# Editing a minibinder against the glycerol uptake operon antiterminator

The target is the glycerol uptake operon antiterminator regulatory protein from Bacillota.

Target sequence: MIQKKEIIASVHDEIALERVLKNNEVDTVFLMSGDLLSSKDQVQKLQGKGKKVFLHIDFMQGLQTDSKGVKYVAEILKPNGIISTKGYIVQEAKKHELLTIQRIFLIDTAAFHNGIAHIRSSKPHAVEVMPGLMPKMIKRLTENLSQPVIAGGLIRTFEEISAAFAGGASAVSLSCPEYWSKNEEEGK

Starting binder sequence: NELEEVLEFAEEKGFDVKELIEFLKDYLEISGDEKRFFKAFKKLFKDEEDIEIFMRLFRILKNQ

Folding the sequences together gives this model.
Amino acid sequence: MIQKKEIIASVHDEIALERVLKNNEVDTVFLMSGDLLSSKDQVQKLQGKGKKVFLHIDFMQGLQTDSKGVKYVAEILKPNGIISTKGYIVQEAKKHELLTIQRIFLIDTAAFHNGIAHIRSSKPHAVEVMPGLMPKMIKRLTENLSQPVIAGGLIRTFEEISAAFAGGASAVSLSCPEYWSKNEEEGK
Amino acid sequence: NELEEVLEFAEEKGFDVKELIEFLKDYLEISGDEKRFFKAFKKLFKDEEDIEIFMRLFRILKNQ
Repeated sequence: MIQKKEIIASVHDEIALERVLKNNEVDTVFLMSGDLLSSKDQVQKLQGKGKKVFLHIDFMQGLQTDSKGVKYVAEILKPNGIISTKGYIVQEAKKHELLTIQRIFLIDTAAFHNGIAHIRSSKPHAVEVMPGLMPKMIKRLTENLSQPVIAGGLIRTFEEISAAFAGGASAVSLSCPEYWSKNEEEGK
Repeated sequence: NELEEVLEFAEEKGFDVKELIEFLKDYLEISGDEKRFFKAFKKLFKDEEDIEIFMRLFRILKNQ
């Protein structure tokens, strides 16, 4: 599912979509904004470029986040997988053979323990930890979970990307297109 | 208006404002606990302006 030390493009608008369609180094795309009218075309365009596409289903416009919404995504939009904060949506998506990423927020120690319990219950294929700025928490997650851990959210610098990988993240998701190219990471 | 002012300030500080909004909306959906959010973010961000941006956006989005 996730390549080791992968950079994932997090796409929040059409400008970012056009940029990632022209990018040959990013293999996985998170579509973070979508609606029931436009997302099918966006998924098809990205998959036509060989990208693995995950839809953030929780805020998709025109679609309720429930079992029928998941069925629509699986049968009509046909992404490679989904991202959700909701364990029951992850479980429903797995019934439709979608890949699943559960997003969790690790703002304190209580959130860490609750997140572990939720992941062990829902059993997603990977976990995205928010914000992606906590390498010690990332390390603790990797020590407690078997799933790959993706560091995501509010990452703005090369140093933050490096720290997430050093903490044990298998991938980093980024909305900053300058970091979607490996050639722009030189110059340490 | 206040929302536009805060978003312009966040953009000047280098945030992707669409990502920031979606990050906050996801957190509001799960918890929305303002006290826990700000306590954690004060530990993550040393820049008082960054903290102010998060606090103002959080409150605006929560009241929508």

Every structure and binding outcome described here is computationally predicted, and none is measured.

## 1. F15D/F23W/D26W

Carrying F15D/F23W/D26W, the binder is predicted to bind far more weakly than its parent, meaning the best design so far, here the starting sequence.

On binder helix 2, Asp26 makes a salt bridge to target Arg103 and a hydrogen bond to His56. Trp26 gives up both, Trp23 loses target Leu154, and the binder shifts position. Loop residue Asp15 pairs with target Arg156, but this apparently cannot offset the added bulk and lost polar bonds.

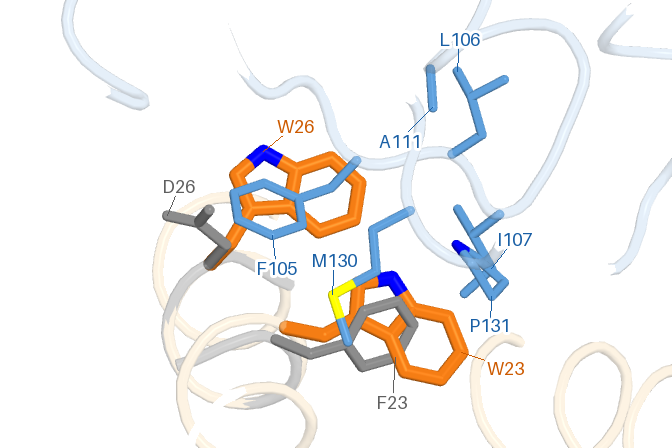
F23W and D26W near target Phe105, Ile107 and Met130, with the old binder laid onto the new pose, old side chains gray, new ones orange and target residues blue. These views use one predicted model apiece and draw its polar contacts as dashes; the text goes by what most predictions agree on, which may be fewer bonds.

## 2. K18F/F23I/L44P

With K18F/F23I/L44P on the binder, predicted binding is down from the parent.

Phe18 still touches target Asp13 but cannot form lysine's salt bridge. Ile23 stays among target Phe105, Met130 and Leu154, exchanging Pro131 for Gly153. Pro44 meets target Leu133, although proline lacks a backbone NH and may unsettle helix 3. Any of these edits could contribute.

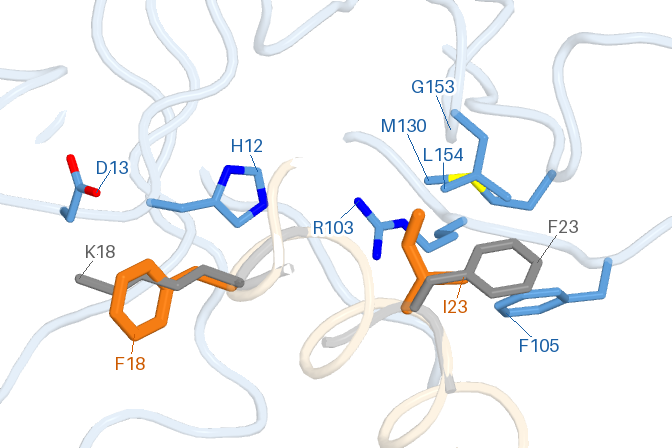
F23I and K18F with target His12, Asp13, Phe105, Met130 and Leu154.

## 3. D16Y/E19R/D26N

In mutant D16Y/E19R/D26N, modelled target binding is greatly diminished.

The parent's Asp16 and Glu19 hydrogen-bond to target Ser175, while its Asp26 pairs with target Arg103. Removing these acids plausibly strips away polar anchors, but the candidate cannot be placed reliably on the target, so its contacts are unknown.

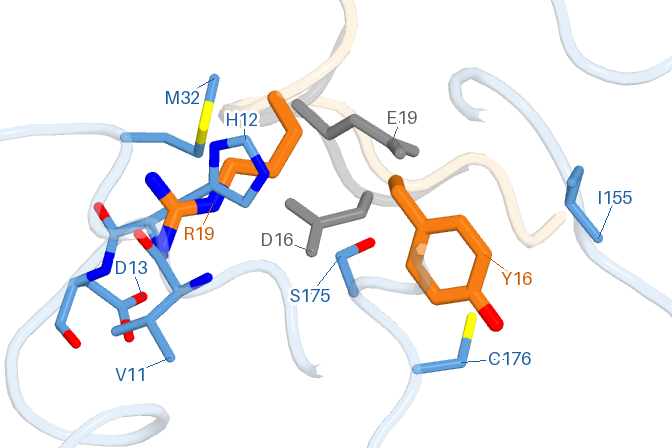
E19R and D16Y laid onto the parent's pose, near target His12, Asp13 and Ser175.

## 4. E19W/Y27W/R36Y

E19W/Y27W/R36Y, applied to the parent, is expected to yield a much looser binder.

Tryptophan may be too large for Glu19's place between target His12 and Ser175, and tyrosine cannot reproduce Arg36's salt bridge to target Asp108. Binder Tyr27, which lies against target Phe105 and Ile107, is also enlarged. No dependable pose emerges, so these inferences rest on the parent alone.

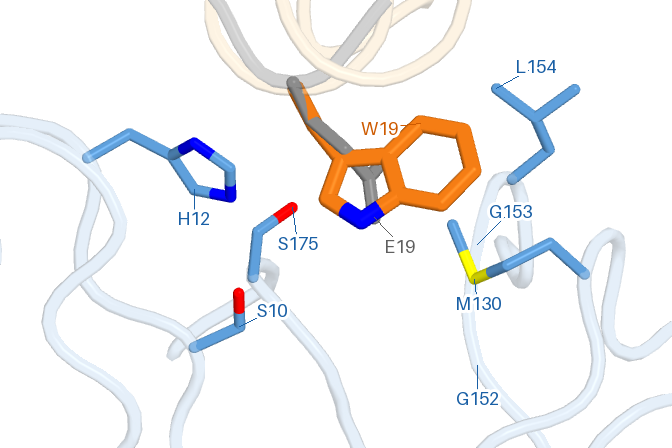
E19W laid onto the parent's pose, near target His12, Gly153, Leu154 and Ser175.

## 5. K18H/R36H/F37I

The K18H/R36H/F37I form is predicted to grip the target less tightly than the parent.

His18 replaces the salt bridge to target Asp13 with a hydrogen bond. On helix 3, His36 loses the bridge to target Asp108 and, like Ile37, only grazes target Ile107. Histidine is mostly uncharged at neutral pH, so lost charge pairing is a reasonable explanation.

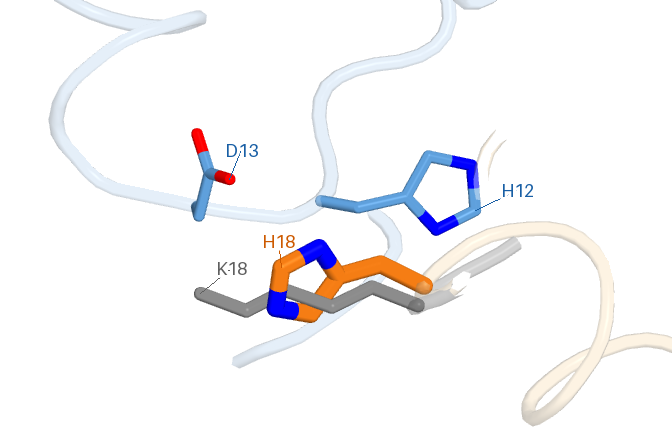
K18H beside target His12 and Asp13.

## 6. A40L

As a variant of the parent, A40L is a stronger binder in the prediction.

Ala40, on helix 3, reaches only target Ile107, whereas leucine extends to Pro131 and Met134 as well. Fuller coverage of this hydrophobic patch probably explains the gain, which comes even though binder Asp50 loses its salt bridge to target Arg156. A40L is carried forward.

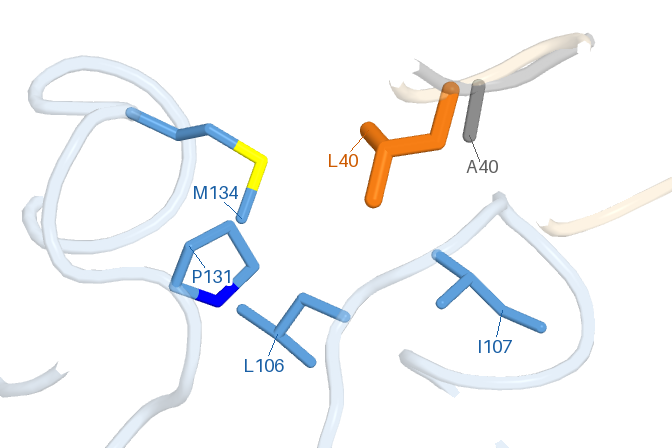
A40L with target Leu106, Ile107, Pro131 and Met134.

## 7. E22F/D26E/D50E

Carrying E22F/D26E/D50E, the binder is predicted to be stronger than the parent.

Phe22 trades glutamate's polar bonds to target His56 and Arg103 for ring contacts with His56 and Phe59, retaining His12 and Met32. Glu26 keeps its own bonds to target His56 and Arg103, and its longer chain now rests against that arginine. On helix 4, Glu50 restores the bridge to target Arg156. Each change looks useful, though none is tested alone, and all three pass into the new parent.

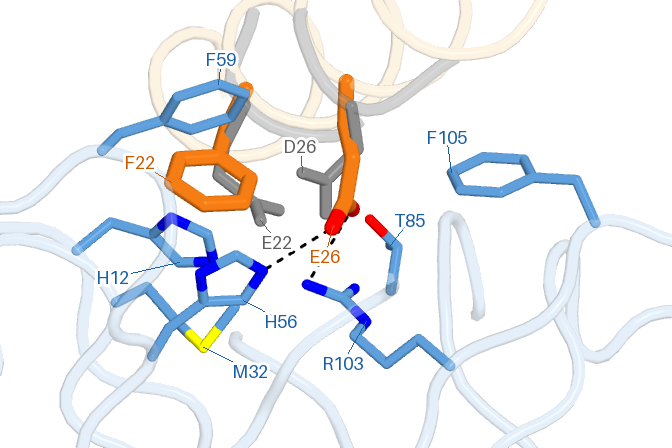
D26E and E22F with target His12, Met32, His56, Phe59 and Arg103.

## 8. F37L

With F37L on the binder, computed binding is about level with the parent.

Either side chain at this helix 3 position merely brushes target Ile107, which fits the lack of effect. Contacts from binder Leu40 to target Met134 and binder Phe41 to target Leu154 lapse without evident cost. The parent stays.

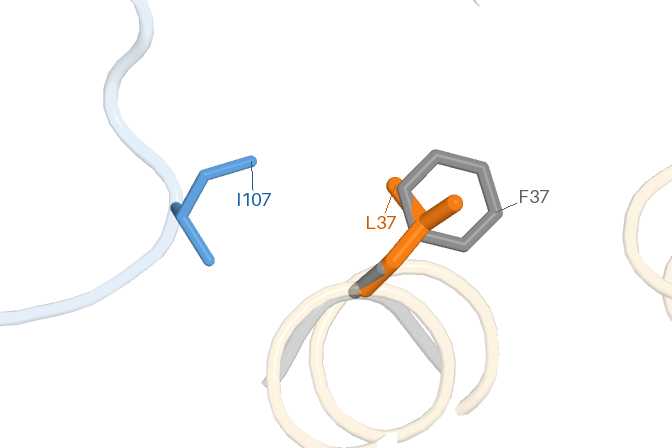
F37L beside target Ile107.

## 9. E19K/F23V/K25R

Mutant E19K/F23V/K25R has sharply diminished predicted binding.

Lys19 loses glutamate's hydrogen bonds to target Ser175 and the Leu154 backbone. Phe23 spans target Phe105, Met130, Pro131 and Leu154, but the smaller valine reaches only Met130. Binder position 25 hardly engages the target in either form, making the other edits the likelier causes.

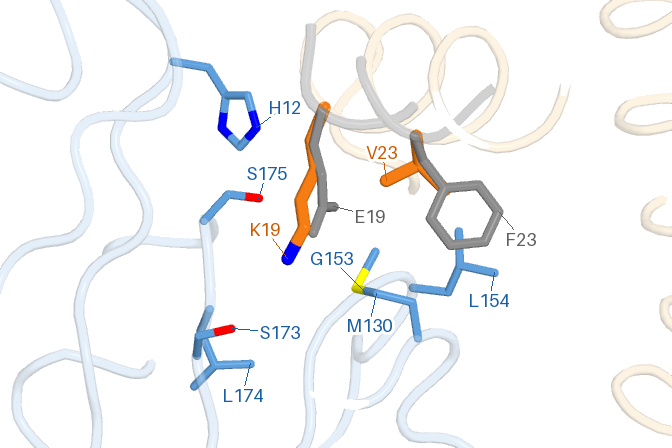
E19K and F23V with target His12, Met130, Leu154 and Ser175.

## 10. N1S/F37L/F54L

N1S/F37L/F54L, applied to the parent, yields a tighter binder in the model.

Leu37 now settles against target Ile107, while Ser1 at the terminus and Leu54 on helix 4 make no lasting target contact. F37L alone makes little difference in candidate 8, so the contacts do not readily explain the gain. An adjustment within the binder's own fold is possible. All three edits are kept.

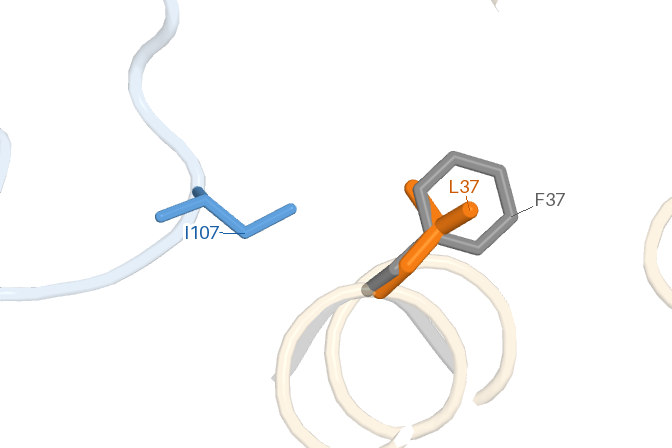
F37L in this candidate, beside target Ile107.

## 11. K25E/E26R/I30V

The K25E/E26R/I30V form is expected to grip the target far less tightly than the parent.

Arg26 loses the bonds to target His56 and Arg103. Glu26 sits close to target Asp58, so reversing its charge might seem attractive, but pairing with Arg103 appears to matter more than relieving that repulsion. Val30 also loses target Thr85 and may share responsibility, while Glu25 has no stable partner on the target.

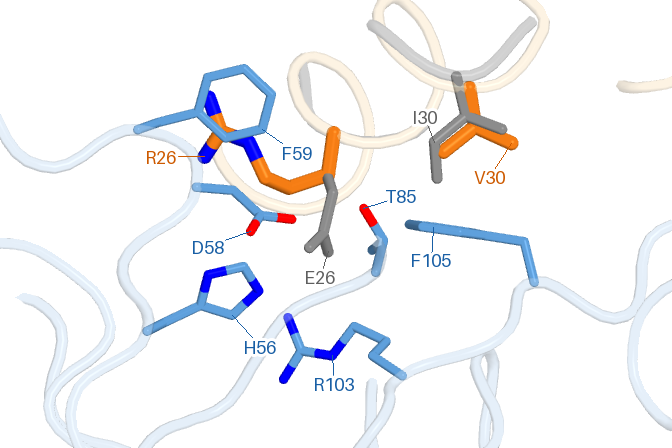
E26R and I30V with target His56, Asp58, Thr85, Arg103 and Phe105.

## 12. K18L/Y27I/L37M

As a variant of the parent, K18L/Y27I/L37M is predicted to be a weaker binder.

Leu18 forfeits the salt bridge to target Asp13, and both Ile27 and Met37 let go of target Ile107. Binder Phe22, though unedited, also loses target Met32, His56 and Phe59. The cost may therefore extend beyond the edited positions.

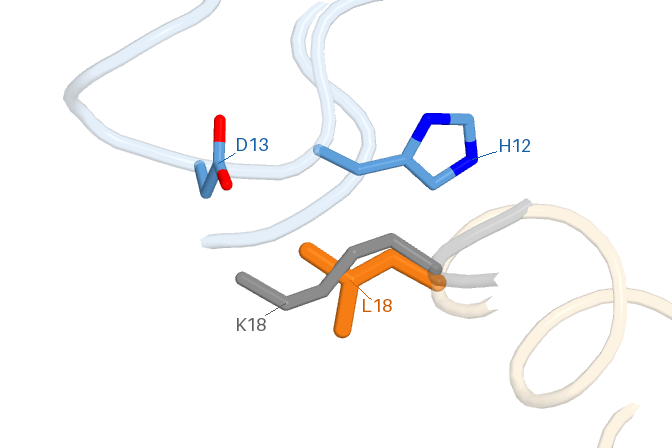
K18L beside target His12 and Asp13.

## 13. K13D/E19T/L37F

Carrying K13D/E19T/L37F, the binder is modelled as much weaker than the parent.

On helix 1, Asp13 loses the hydrogen bond that Lys13's backbone makes to target Arg156. Thr19 bonds to target Ser175 but seems too short to reach His12, Gly153 and the Leu154 backbone. Phe37 loosens contact with target Ile107, though candidate 8 suggests this exchange is the smallest factor.

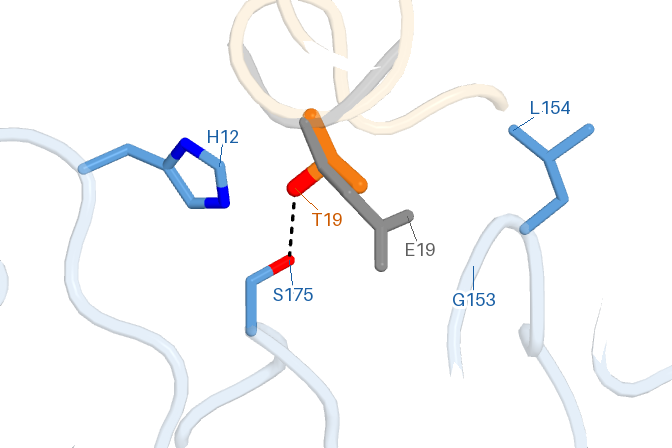
E19T with target His12, Gly153, Leu154 and Ser175.

## 14. L40V

With L40V on the binder, predicted binding is essentially flat against the parent.

Val40 keeps target Ile107 but loses Pro131, which binder Leu44 now touches instead. Read alongside candidate 6, this suggests that position 40 benefits from more bulk than alanine, but need not be leucine when a neighbour can compensate. The parent retains Leu40.

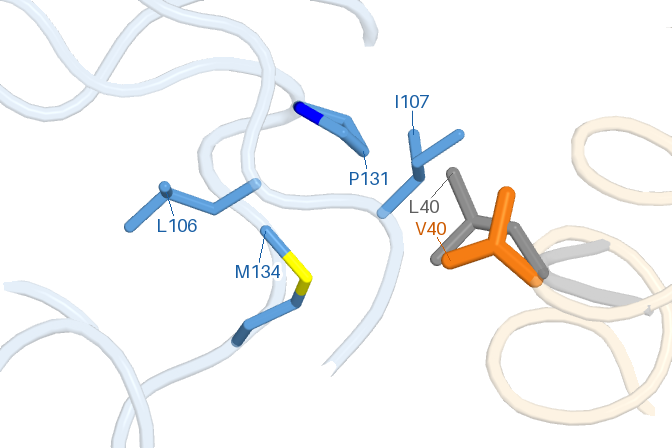
L40V with target Leu106, Ile107, Pro131 and Met134.

## 15. E26W/Y27G/F45D

In mutant E26W/Y27G/F45D, computed target binding is severely diminished.

Trp26 touches a broad stretch of the target but loses the polar bonds to His56 and Arg103. Gly27 removes the ring lying against target Phe105 and Ile107 and may destabilize helix 2. Loop residue Asp45 abandons target Leu133. Polar and hydrophobic contacts vanish together, so their costs cannot be separated.

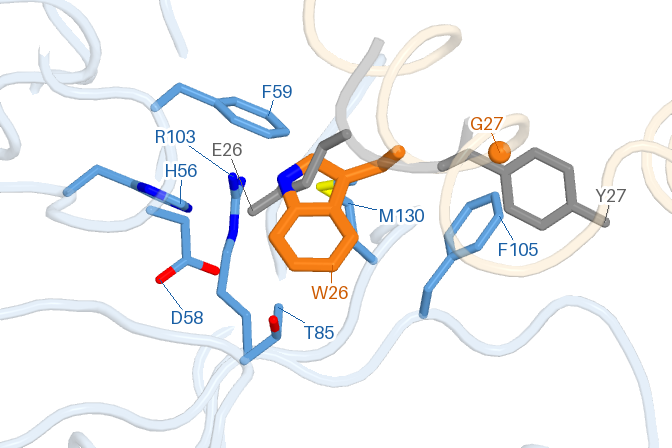
E26W and Y27G with target His56, Asp58, Phe59, Arg103 and Phe105.

## The final design and what the target favors

The best design is candidate 10, which carries N1S/E22F/D26E/F37L/A40L/D50E/F54L relative to the start. It is predicted to bind far better than the starting binder, with a confidently modelled interface.

Final binder sequence: SELEEVLEFAEEKGFDVKELIFFLKEYLEISGDEKRLFKLFKKLFKDEEEIEILMRLFRILKNQ

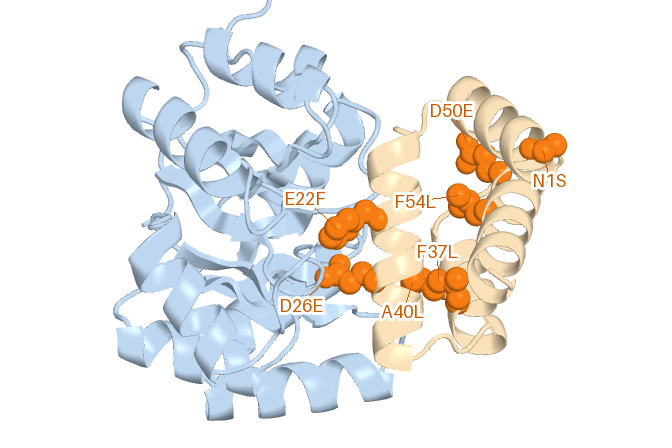
The final complex, with the target pale blue, the binder pale orange and side chains that differ from the start as orange spheres.

The predictions favor an interface built around binder helix 2, although most preferences are inferred from combined edits. Position 26 suits an acid, glutamate in the best design, to engage target His56 and Arg103. Binder Glu19 supplies the reach to bond with the target's Leu154 backbone. Aromatic binder residues surround these anchors: Phe22 against target Met32 and Phe59, Phe23 against target Phe105 and Met130, and Tyr27 against target Phe105 and Ile107.

On helix 3, the predictions favor leucine or valine at position 40, facing target Ile107, while position 37 appears more tolerant. They also favor complementary charges, with binder Lys18, Arg36 and Glu50 meeting target Asp13, Asp108 and Arg156, respectively.

They argue against removing or reversing the acids at binder positions 19 and 26, putting tryptophan at 19, 23 or 26, shrinking the rings at 23 and 27, and neutralizing Lys18 or Arg36.